# Editing a minibinder against the copper chaperone CopZ

The copper chaperone CopZ from Clostridium presents a mixed surface at this site: aliphatic side chains and glycines on loops, with charged helical residues nearby. A binder has to cover the nonpolar atoms while leaving the backbone groups and charges among them with partners, whether its own side chains or water.

Target sequence: MEKIHYEVSGIINSDRKTKIKNSLDKIGGVQKVEVDVARGTVDVNFNTPATSEVIEQSIEKQGCIILN

Starting binder, 93 residues: SLEERDKRASRRTLRKFVKLYRKAVRKVRRKKKKGKITEKEIRKILKKTKKKVDKKAKKELKKIKVKKVRRKFKKLVKLLFKDHLEEALQVLQ

Predicted structure:
């Protein structure tokens, strides 16, 4: 089980949160997704076949910028 | 590869733009805390930062060669302004 914490620009409202969460939930191996609008964070628990690269690409596809 | 180099340069520059816009939003929040601020004043603050960002973005685009990276960079620069303006306007709610 791998865990990554992302600090993200672009989680501006609950609609954007939902799109990010749904995009990440579709990735095979993603177990848990927590999106915090107020703090601008995304926390992901995952196993293979999911990778950090695929998760990051999915976040960026939603118009977000990963800060850390 | 050229694409990966361009992606890294793009991300680094966009992170700098995020910092500039966040500074502008903090300025709006400080002014709201000290007194009234209008929508017009909020837009003026954000547009001032947008001018700085757009000038820097033009310079960066000269360095980014891969077409799809250039398109994504342009789109994200526009979205950064829109998103941070929306965030700043929330002080009026």
């Amino acid at each position: 089980m791998e865990k990554i914490h992302y600090e993200v620009s672009g989680i501006i409202n609950s609609d954007r949160k939902t799109k990010i969460k749904n995009s990440l939930d579709k990735i095979g191996g993603v177990q848990k997704v927590e999106v915090d609008v107020a703090r601008g964070t995304v926390d992901v628990n995952f196993n293979t076949p999911a990778t950090s690269e695929v998760i990051e690409q999915s976040i960026e596809k939603q118009g977000c910028i990963i800060l850390n | 590869s050229l694409e990966e180099r361009d992606k890294r340069a793009s991300r680094r520059t966009l992170r700098k733009f995020v910092k500039l816009y966040r500074k502008a939003v903090r300025k709006v929040r400080r002014k709201k805390k000290k007194g009234k601020i209008t929508e017009k004043e909020i837009r003026k603050i954000l547009k001032k930062t947008k001018k700085k960002v757009d000038k820097k973005a033009k310079k960066e685009l000269k360095k980014i060669k891969v077409k799809k990276v250039r398109r994504k960079f342009k789109k994200l620069v526009k979205l950064l302004f829109k998103d941070h303006l929306e965030e700043a306007l929330q002080v009026l709610q």

All structures and binding outcomes here are computational estimates, and none has been measured.

The starting binder uses two helices. On helix 1, Arg11 forms a salt bridge with target Glu60, Leu14 rests on target Ile65, Arg15 hydrogen-bonds to the backbone of target Ile66, and Val18 meets target Ser9, Ile65 and Leu67. On helix 3, Leu76 and Leu79 lie against target Gly63, Leu80 touches target Ile65, and Asp83 contacts target Ile12 while pairing with target Arg16.

Each design is made from, and compared with, the best binder so far, called the incumbent. Edits are always to the binder.

## Lys72 to Met and Leu80 to Phe

Predicted binding after Lys72 to Met and Leu80 to Phe is far worse than the incumbent's. Before the edits, Lys72 only grazes target Glu60, and Leu80 sits against target Ile65. The variant has no reliable pose, so its contacts are unknown. A phenyl ring may crowd the isoleucine, but that cannot be separated from the loss of the lysine's charge.

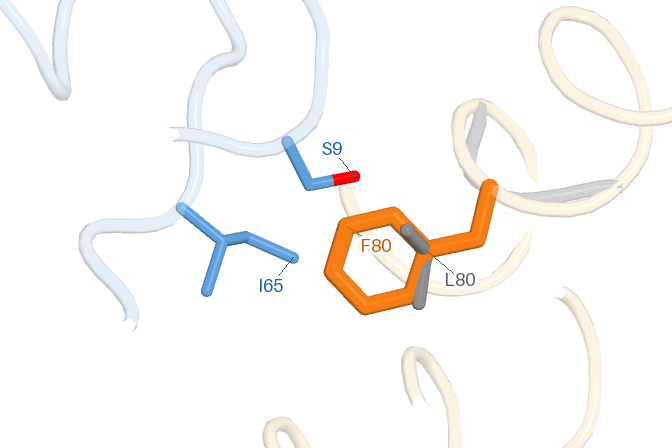
Leu80 to Phe near target Ser9 and Ile65, overlaid on the earlier pose, with the old side chain gray, the new one orange and target residues blue. Only one of the repeated predictions is pictured each time, with dashes for its possible hydrogen bonds; the description keeps to bonds found in a majority of the models.

## Arg11 to Tyr and Leu76 to Phe

The pair Arg11 to Tyr and Leu76 to Phe is predicted to lower affinity sharply. Tyrosine cannot reproduce the arginine's salt bridge to target Glu60, and phenylalanine adds bulk where leucine approaches target Gly63. Either could matter, but the binder cannot be placed with confidence.

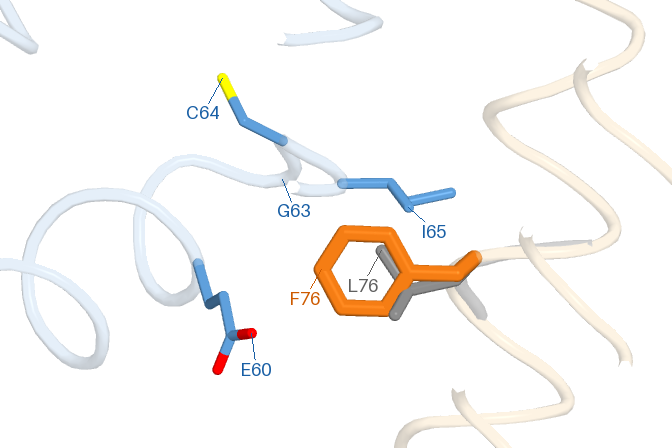
Leu76 to Phe, overlaid on the earlier pose, with target Glu60, Gly63, Cys64 and Ile65.

## Arg11 to Met and Arg22 to Ala

The design with Arg11 to Met and Arg22 to Ala is expected to associate far less readily than the incumbent. Helix 1 loses two positive charges, one paired with target Glu60 and one at the fringe of target Val8, Ser9 and Leu67. No dependable pose emerges, so blaming the lost salt bridge is only an inference.

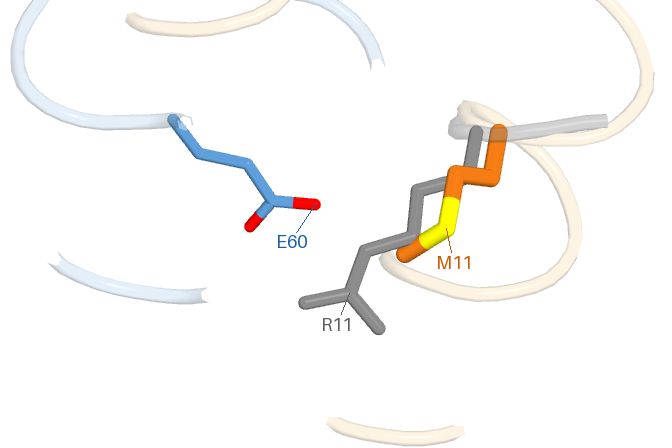
Arg11 to Met, overlaid on the earlier pose, beside target Glu60.

## Leu76 to Val and Leu79 to Phe

With Leu76 to Val and Leu79 to Phe, the binder is predicted to hold the target much less firmly. Both leucines lie against target Gly63, where the absence of a side chain lets them approach the backbone. A shorter, branched valine and a rigid ring may fit that surface unevenly, though the modelled placement is too uncertain to tell.

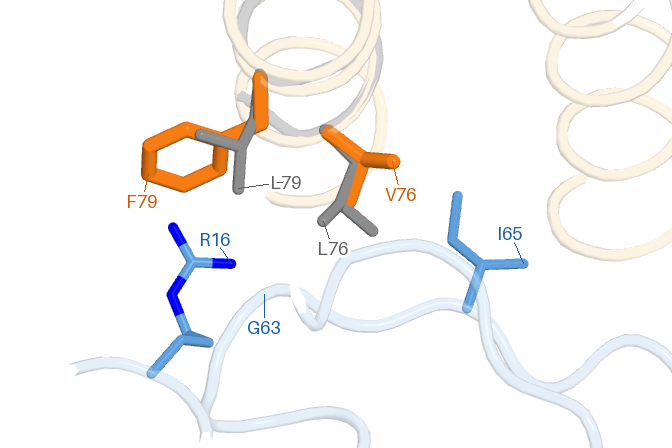
Leu76 to Val and Leu79 to Phe, overlaid on the earlier pose, with target Arg16, Gly63 and Ile65.

## Arg22 to Pro and Leu79 to Met

Computed binding after Arg22 to Pro and Leu79 to Met is far weaker, and the starting binder remains the incumbent. Arg22 hardly reaches the target, whereas Leu79 covers target Gly63; their replacements have no trustworthy pose. Proline lacks a backbone NH and may disrupt helix 1, although the methionine could also contribute.

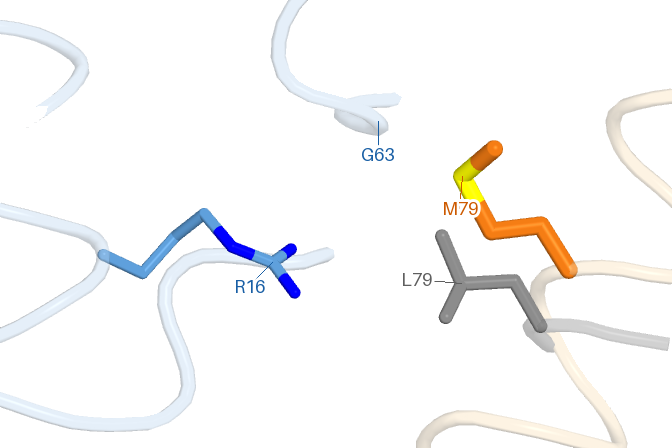
Leu79 to Met with target Arg16 and Gly63.

## Leu76 to Asn

Leu76 to Asn is predicted to enhance affinity greatly, and this design becomes the incumbent. The side chain on helix 3 moves from target Gly63 to target Ile65 as the whole binder shifts. Binder Arg11 gains a salt bridge with target Glu56 and packing against target Ile66 and Leu67. In exchange, binder Leu14 leaves target Ile65, binder Val18 leaves target Ser9, and binder Arg15 loses its hydrogen bond to the target Ile66 backbone.

The gain belongs to this edit alone, but it probably acts through the new pose, since the asparagine shows no hydrogen bond to the target. One side chain can reorganize contacts on another helix.

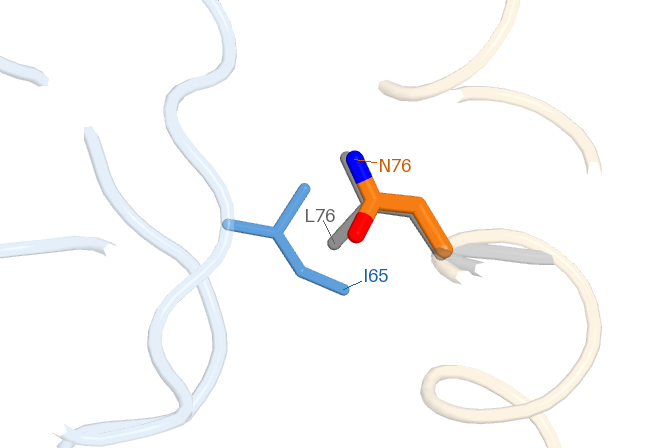
Leu76 to Asn beside target Ile65, with the old binder overlaid on the new pose.

## Phe17 to Leu

The Phe17 to Leu design is expected to associate about as readily as the incumbent, and is not kept. Neither side chain at this helix 1 position makes lasting contact with the target. Elsewhere, binder Glu86 gains contact with target Ile12 while binder Lys72 loses its packing against target Glu60, with no evident net effect.

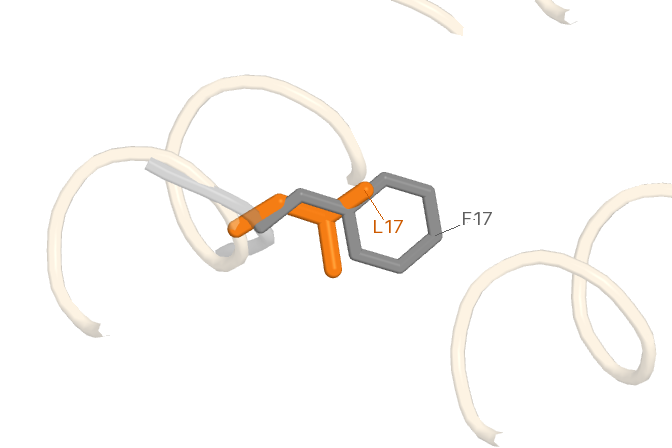
Phe17 to Leu, with no target residue near enough to draw.

## Leu79 to Trp

With Leu79 to Trp, the modelled binder holds the target less firmly. In the incumbent's pose, leucine nestles against target Ile65, which the tryptophan only brushes. The larger side chain thus makes less contact, suggesting that the indole cannot settle into the space that leucine fills.

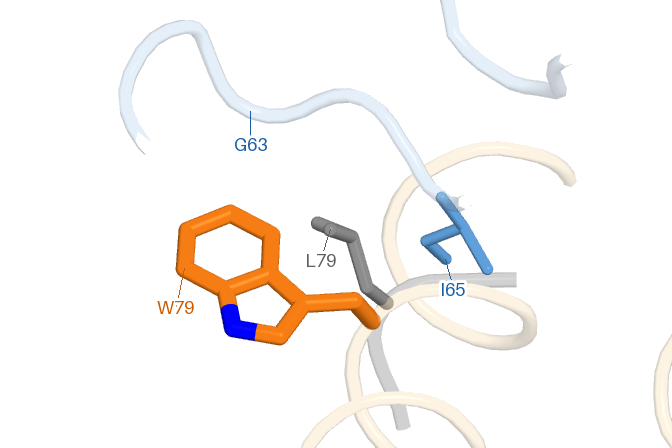
Leu79 to Trp with target Gly63 and Ile65.

## Asn76 to Gln

Predicted binding after Asn76 to Gln is on par with the incumbent's, so Asn76 stays. Both residues rest against target Ile65. Glutamine keeps the amide and adds a methylene, which suggests that the position accepts a neutral amide with some latitude in length.

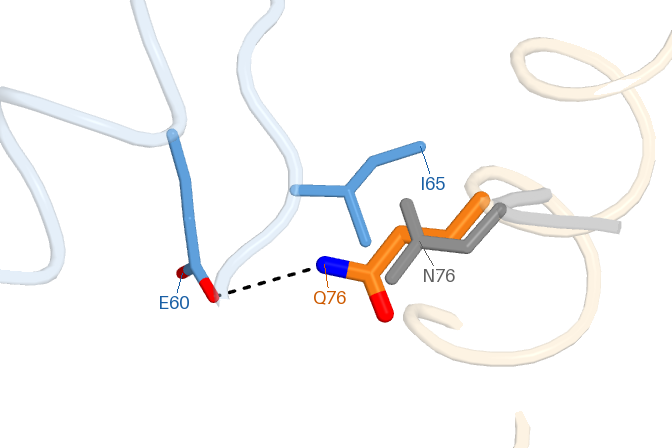
Asn76 to Gln with target Glu60 and Ile65.

## Arg15 to Tyr and Asp83 to Asn

The pair Arg15 to Tyr and Asp83 to Asn is predicted to enhance affinity, and both edits are carried forward. Tyrosine lies against target Leu67, giving up the arginine's hydrogen bond to that residue's backbone and its salt bridge with target Glu7. Where Asp83 only skims target Gly10 and Gly63, Asn83 packs against the former and hydrogen-bonds to the backbone of the latter.

Further along helix 3, binder Glu86 and Glu87 gain contact with target Ile12, and binder Gln90 bonds to its backbone. Binder Lys72 loses its packing against target Glu60. Unlike a carboxylate, an amide can donate a hydrogen bond to a backbone carbonyl, so Asn83 is a plausible contributor, though neither edit is tested alone.

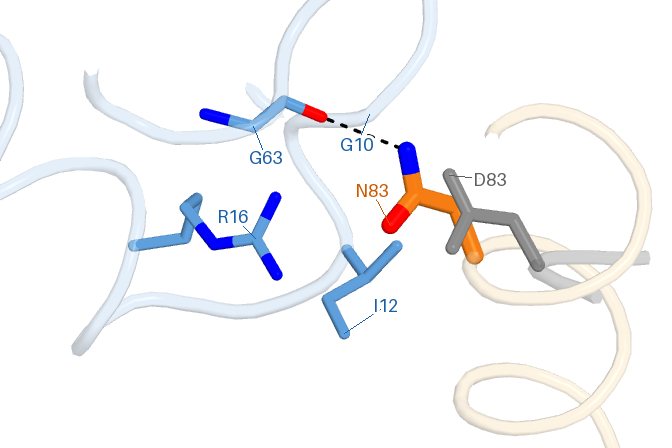
Asp83 to Asn with target Gly10, Ile12, Arg16 and Gly63.

## Arg11 to Thr and Asn76 to Tyr

The design with Arg11 to Thr and Asn76 to Tyr is expected to associate less readily than the incumbent. Arg11 pairs with target Glu56, runs along target Ile66, Leu67 and Asn68, and bonds to the backbone of the last. Threonine retains only the contact with target Leu67. Tyr76 stays on target Ile65 and adds a hydrogen bond to target Glu60, which may be too little to offset the arginine's lost reach.

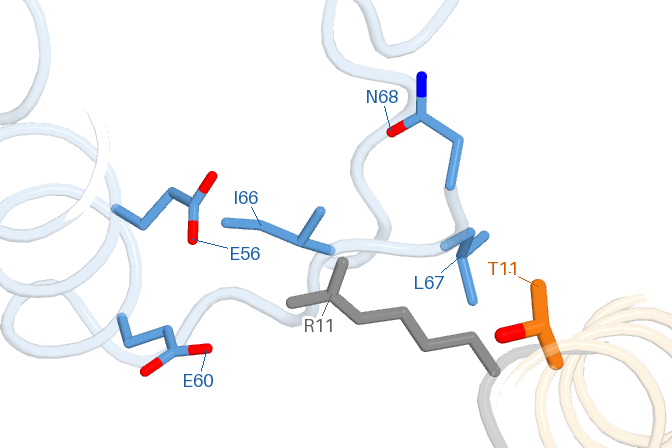
Arg11 to Thr with target Glu56, Glu60, Ile66, Leu67 and Asn68.

## Lys32 to Ala and His84 to Phe

With Lys32 to Ala and His84 to Phe, the binder is predicted to hold the target about as firmly, and neither edit is kept. Position 32 on helix 1 has no persistent target contact in either form. On helix 3, histidine and phenylalanine alike scarcely reach target Ser9, so both positions appear peripheral.

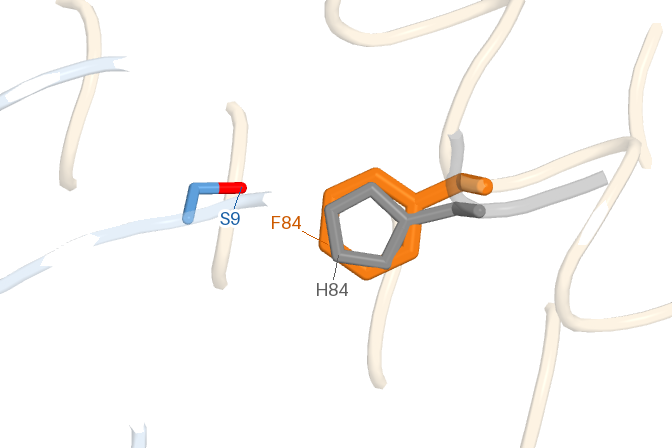
His84 to Phe beside target Ser9.

## Arg8 to Gln and Tyr15 to Arg

Computed binding after Arg8 to Gln and Tyr15 to Arg is better, making this design the incumbent. The restored Arg15 keeps the tyrosine's contact with target Leu67 and adds a hydrogen bond to its backbone. Position 8 makes no stable target contact before or after, while binder Arg11 loses its salt bridge with target Glu56 and its contact with target Ile66.

Arginine's ability to pack and donate a hydrogen bond at once may explain the gain, but an indirect effect of Gln8 cannot be excluded.

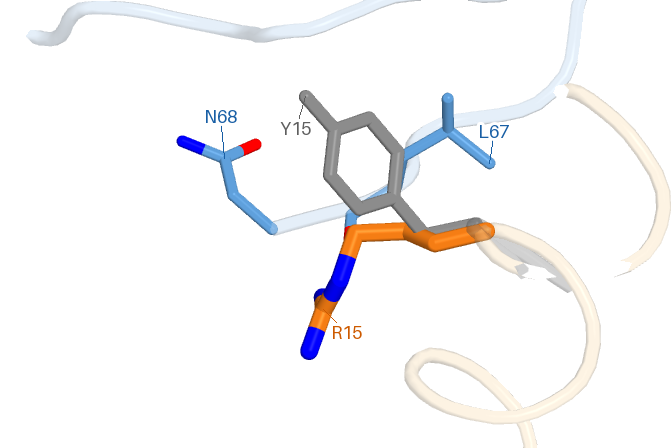
Tyr15 to Arg with target Leu67 and Asn68.

## Asn83 to His and Gln90 to Tyr

The pair Asn83 to His and Gln90 to Tyr is predicted to lower affinity. Histidine preserves the contacts with target Gly10 and Gly63, adds packing against target Ser9 and Ile65, and hydrogen-bonds to that serine. Tyr90 still bonds to target Asn13, but replaces the glutamine's backbone bond to target Ile12 with simple packing.

Binder Arg11 regains target Glu56 and Ile66, whereas binder Glu86 loses its salt bridge with target Arg16 and binder Glu87 leaves target Ile12. The losses at this end of helix 3 seem to outweigh the added contacts.

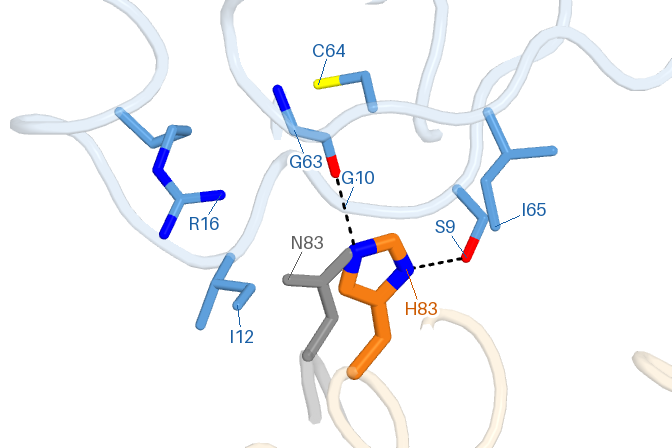
Asn83 to His with target residues including Ser9, Gly10, Gly63 and Ile65.

## Arg11 to Phe and Arg15 to Leu

The design with Arg11 to Phe and Arg15 to Leu is expected to associate far less readily. Packing persists, with Phe11 against target Leu67 and Asn68 and Leu15 against target Leu67. What disappears is the arginines' hydrogen bonding to the backbone of those residues, along with their charge. Nonpolar coverage alone appears insufficient for this stretch of the target.

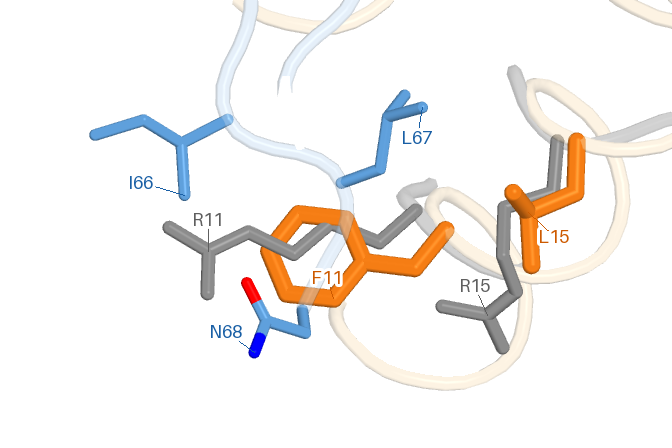
Arg11 to Phe and Arg15 to Leu with target Ile66, Leu67 and Asn68.

## Asn83 to Ala and Glu86 to Arg

With Asn83 to Ala and Glu86 to Arg, the modelled binder holds the target much less firmly. Alanine gives up the contacts with target Gly10 and Gly63. Arg86 loses the glutamate's contact with target Ile12 and its salt bridge to target Arg16, which it may now repel. Binder Glu87 and Gln90 also lose their links to target Ile12.

On helix 1, Arg11 recovers target Glu56 and Ile66, and Arg15 trades packing against target Leu67 for a salt bridge with target Glu7. These changes apparently cannot compensate for the losses on helix 3.

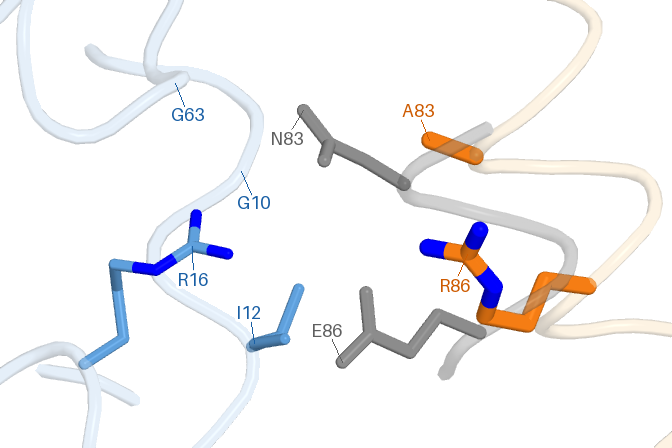
Asn83 to Ala and Glu86 to Arg with target Gly10, Ile12, Arg16 and Gly63.

## Arg11 to Phe and Asn76 to Val

Predicted binding after Arg11 to Phe and Asn76 to Val is far worse than the incumbent's. Phe11 touches target Glu7, Leu67 and Asn68 without the arginine's backbone bond, and Val76 remains on target Ile65. The pose shifts, separating binder Arg15 from target Leu67 and bringing binder Asn83 onto target Ile65. Binder Lys72 exchanges its salt bridge with target Glu60 for a bond to the target Asn68 backbone. Either edit could drive this rearrangement.

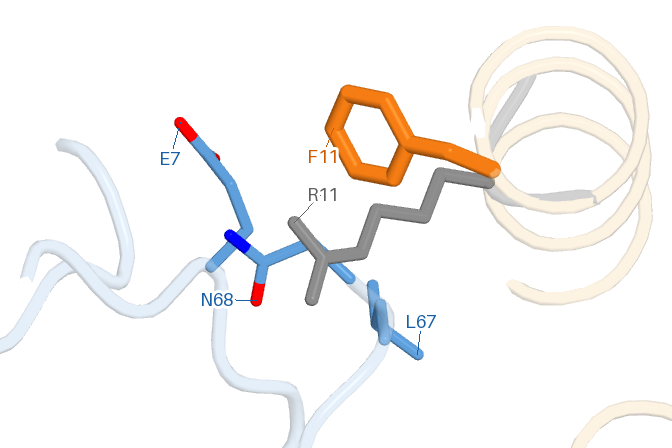
Arg11 to Phe with target Glu7, Leu67 and Asn68, the old binder overlaid on the new pose.

## The resulting binder and what the predictions favor

The best design overall is: SLEERDKQASRRTLRKFVKLYRKAVRKVRRKKKKGKITEKEIRKILKKTKKKVDKKAKKELKKIKVKKVRRKFKKNVKLLFKNHLEEALQVLQ

It differs from the start by Arg8 to Gln, Leu76 to Asn and Asp83 to Asn. Its predicted binding is far better, and its interface is modelled with confidence.

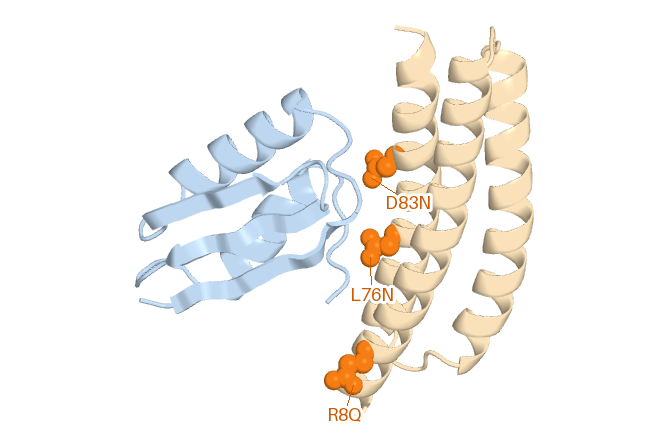
The whole final complex, with the target pale blue, the binder pale orange and the side chains that differ from the start as orange spheres.

On binder helix 1, the predictions favor arginine at positions 11 and 15, where it both packs against the target's end at Leu67 and Asn68 and hydrogen-bonds to the backbone. Binder Val18 adds nonpolar contact alongside. Every design that replaces Arg11 fares worse, although each carries a second edit.

On helix 3, the clearest preferences come from single edits: a neutral amide, Asn or Gln, at position 76, and leucine over tryptophan at 79. These residues and binder Leu80 cover target Ile65. Paired edits give less direct support for Asn83 at the target's Gly10 and Gly63, Glu86 opposite target Arg16, and Gln90 bonding to target Ile12 and Asn13. Binder Lys72 pairs with target Glu60, and binder Glu87 helps cover target Ile12.

The predictions argue against aromatic bulk at binder positions 76, 79 and 80, proline within helix 1, positive charge at 86, and exchanging backbone hydrogen bonds for purely nonpolar contact, though most of that evidence also comes from paired edits. They favor a modest aliphatic center bordered by polar side chains that meet the target's loop backbone and charges.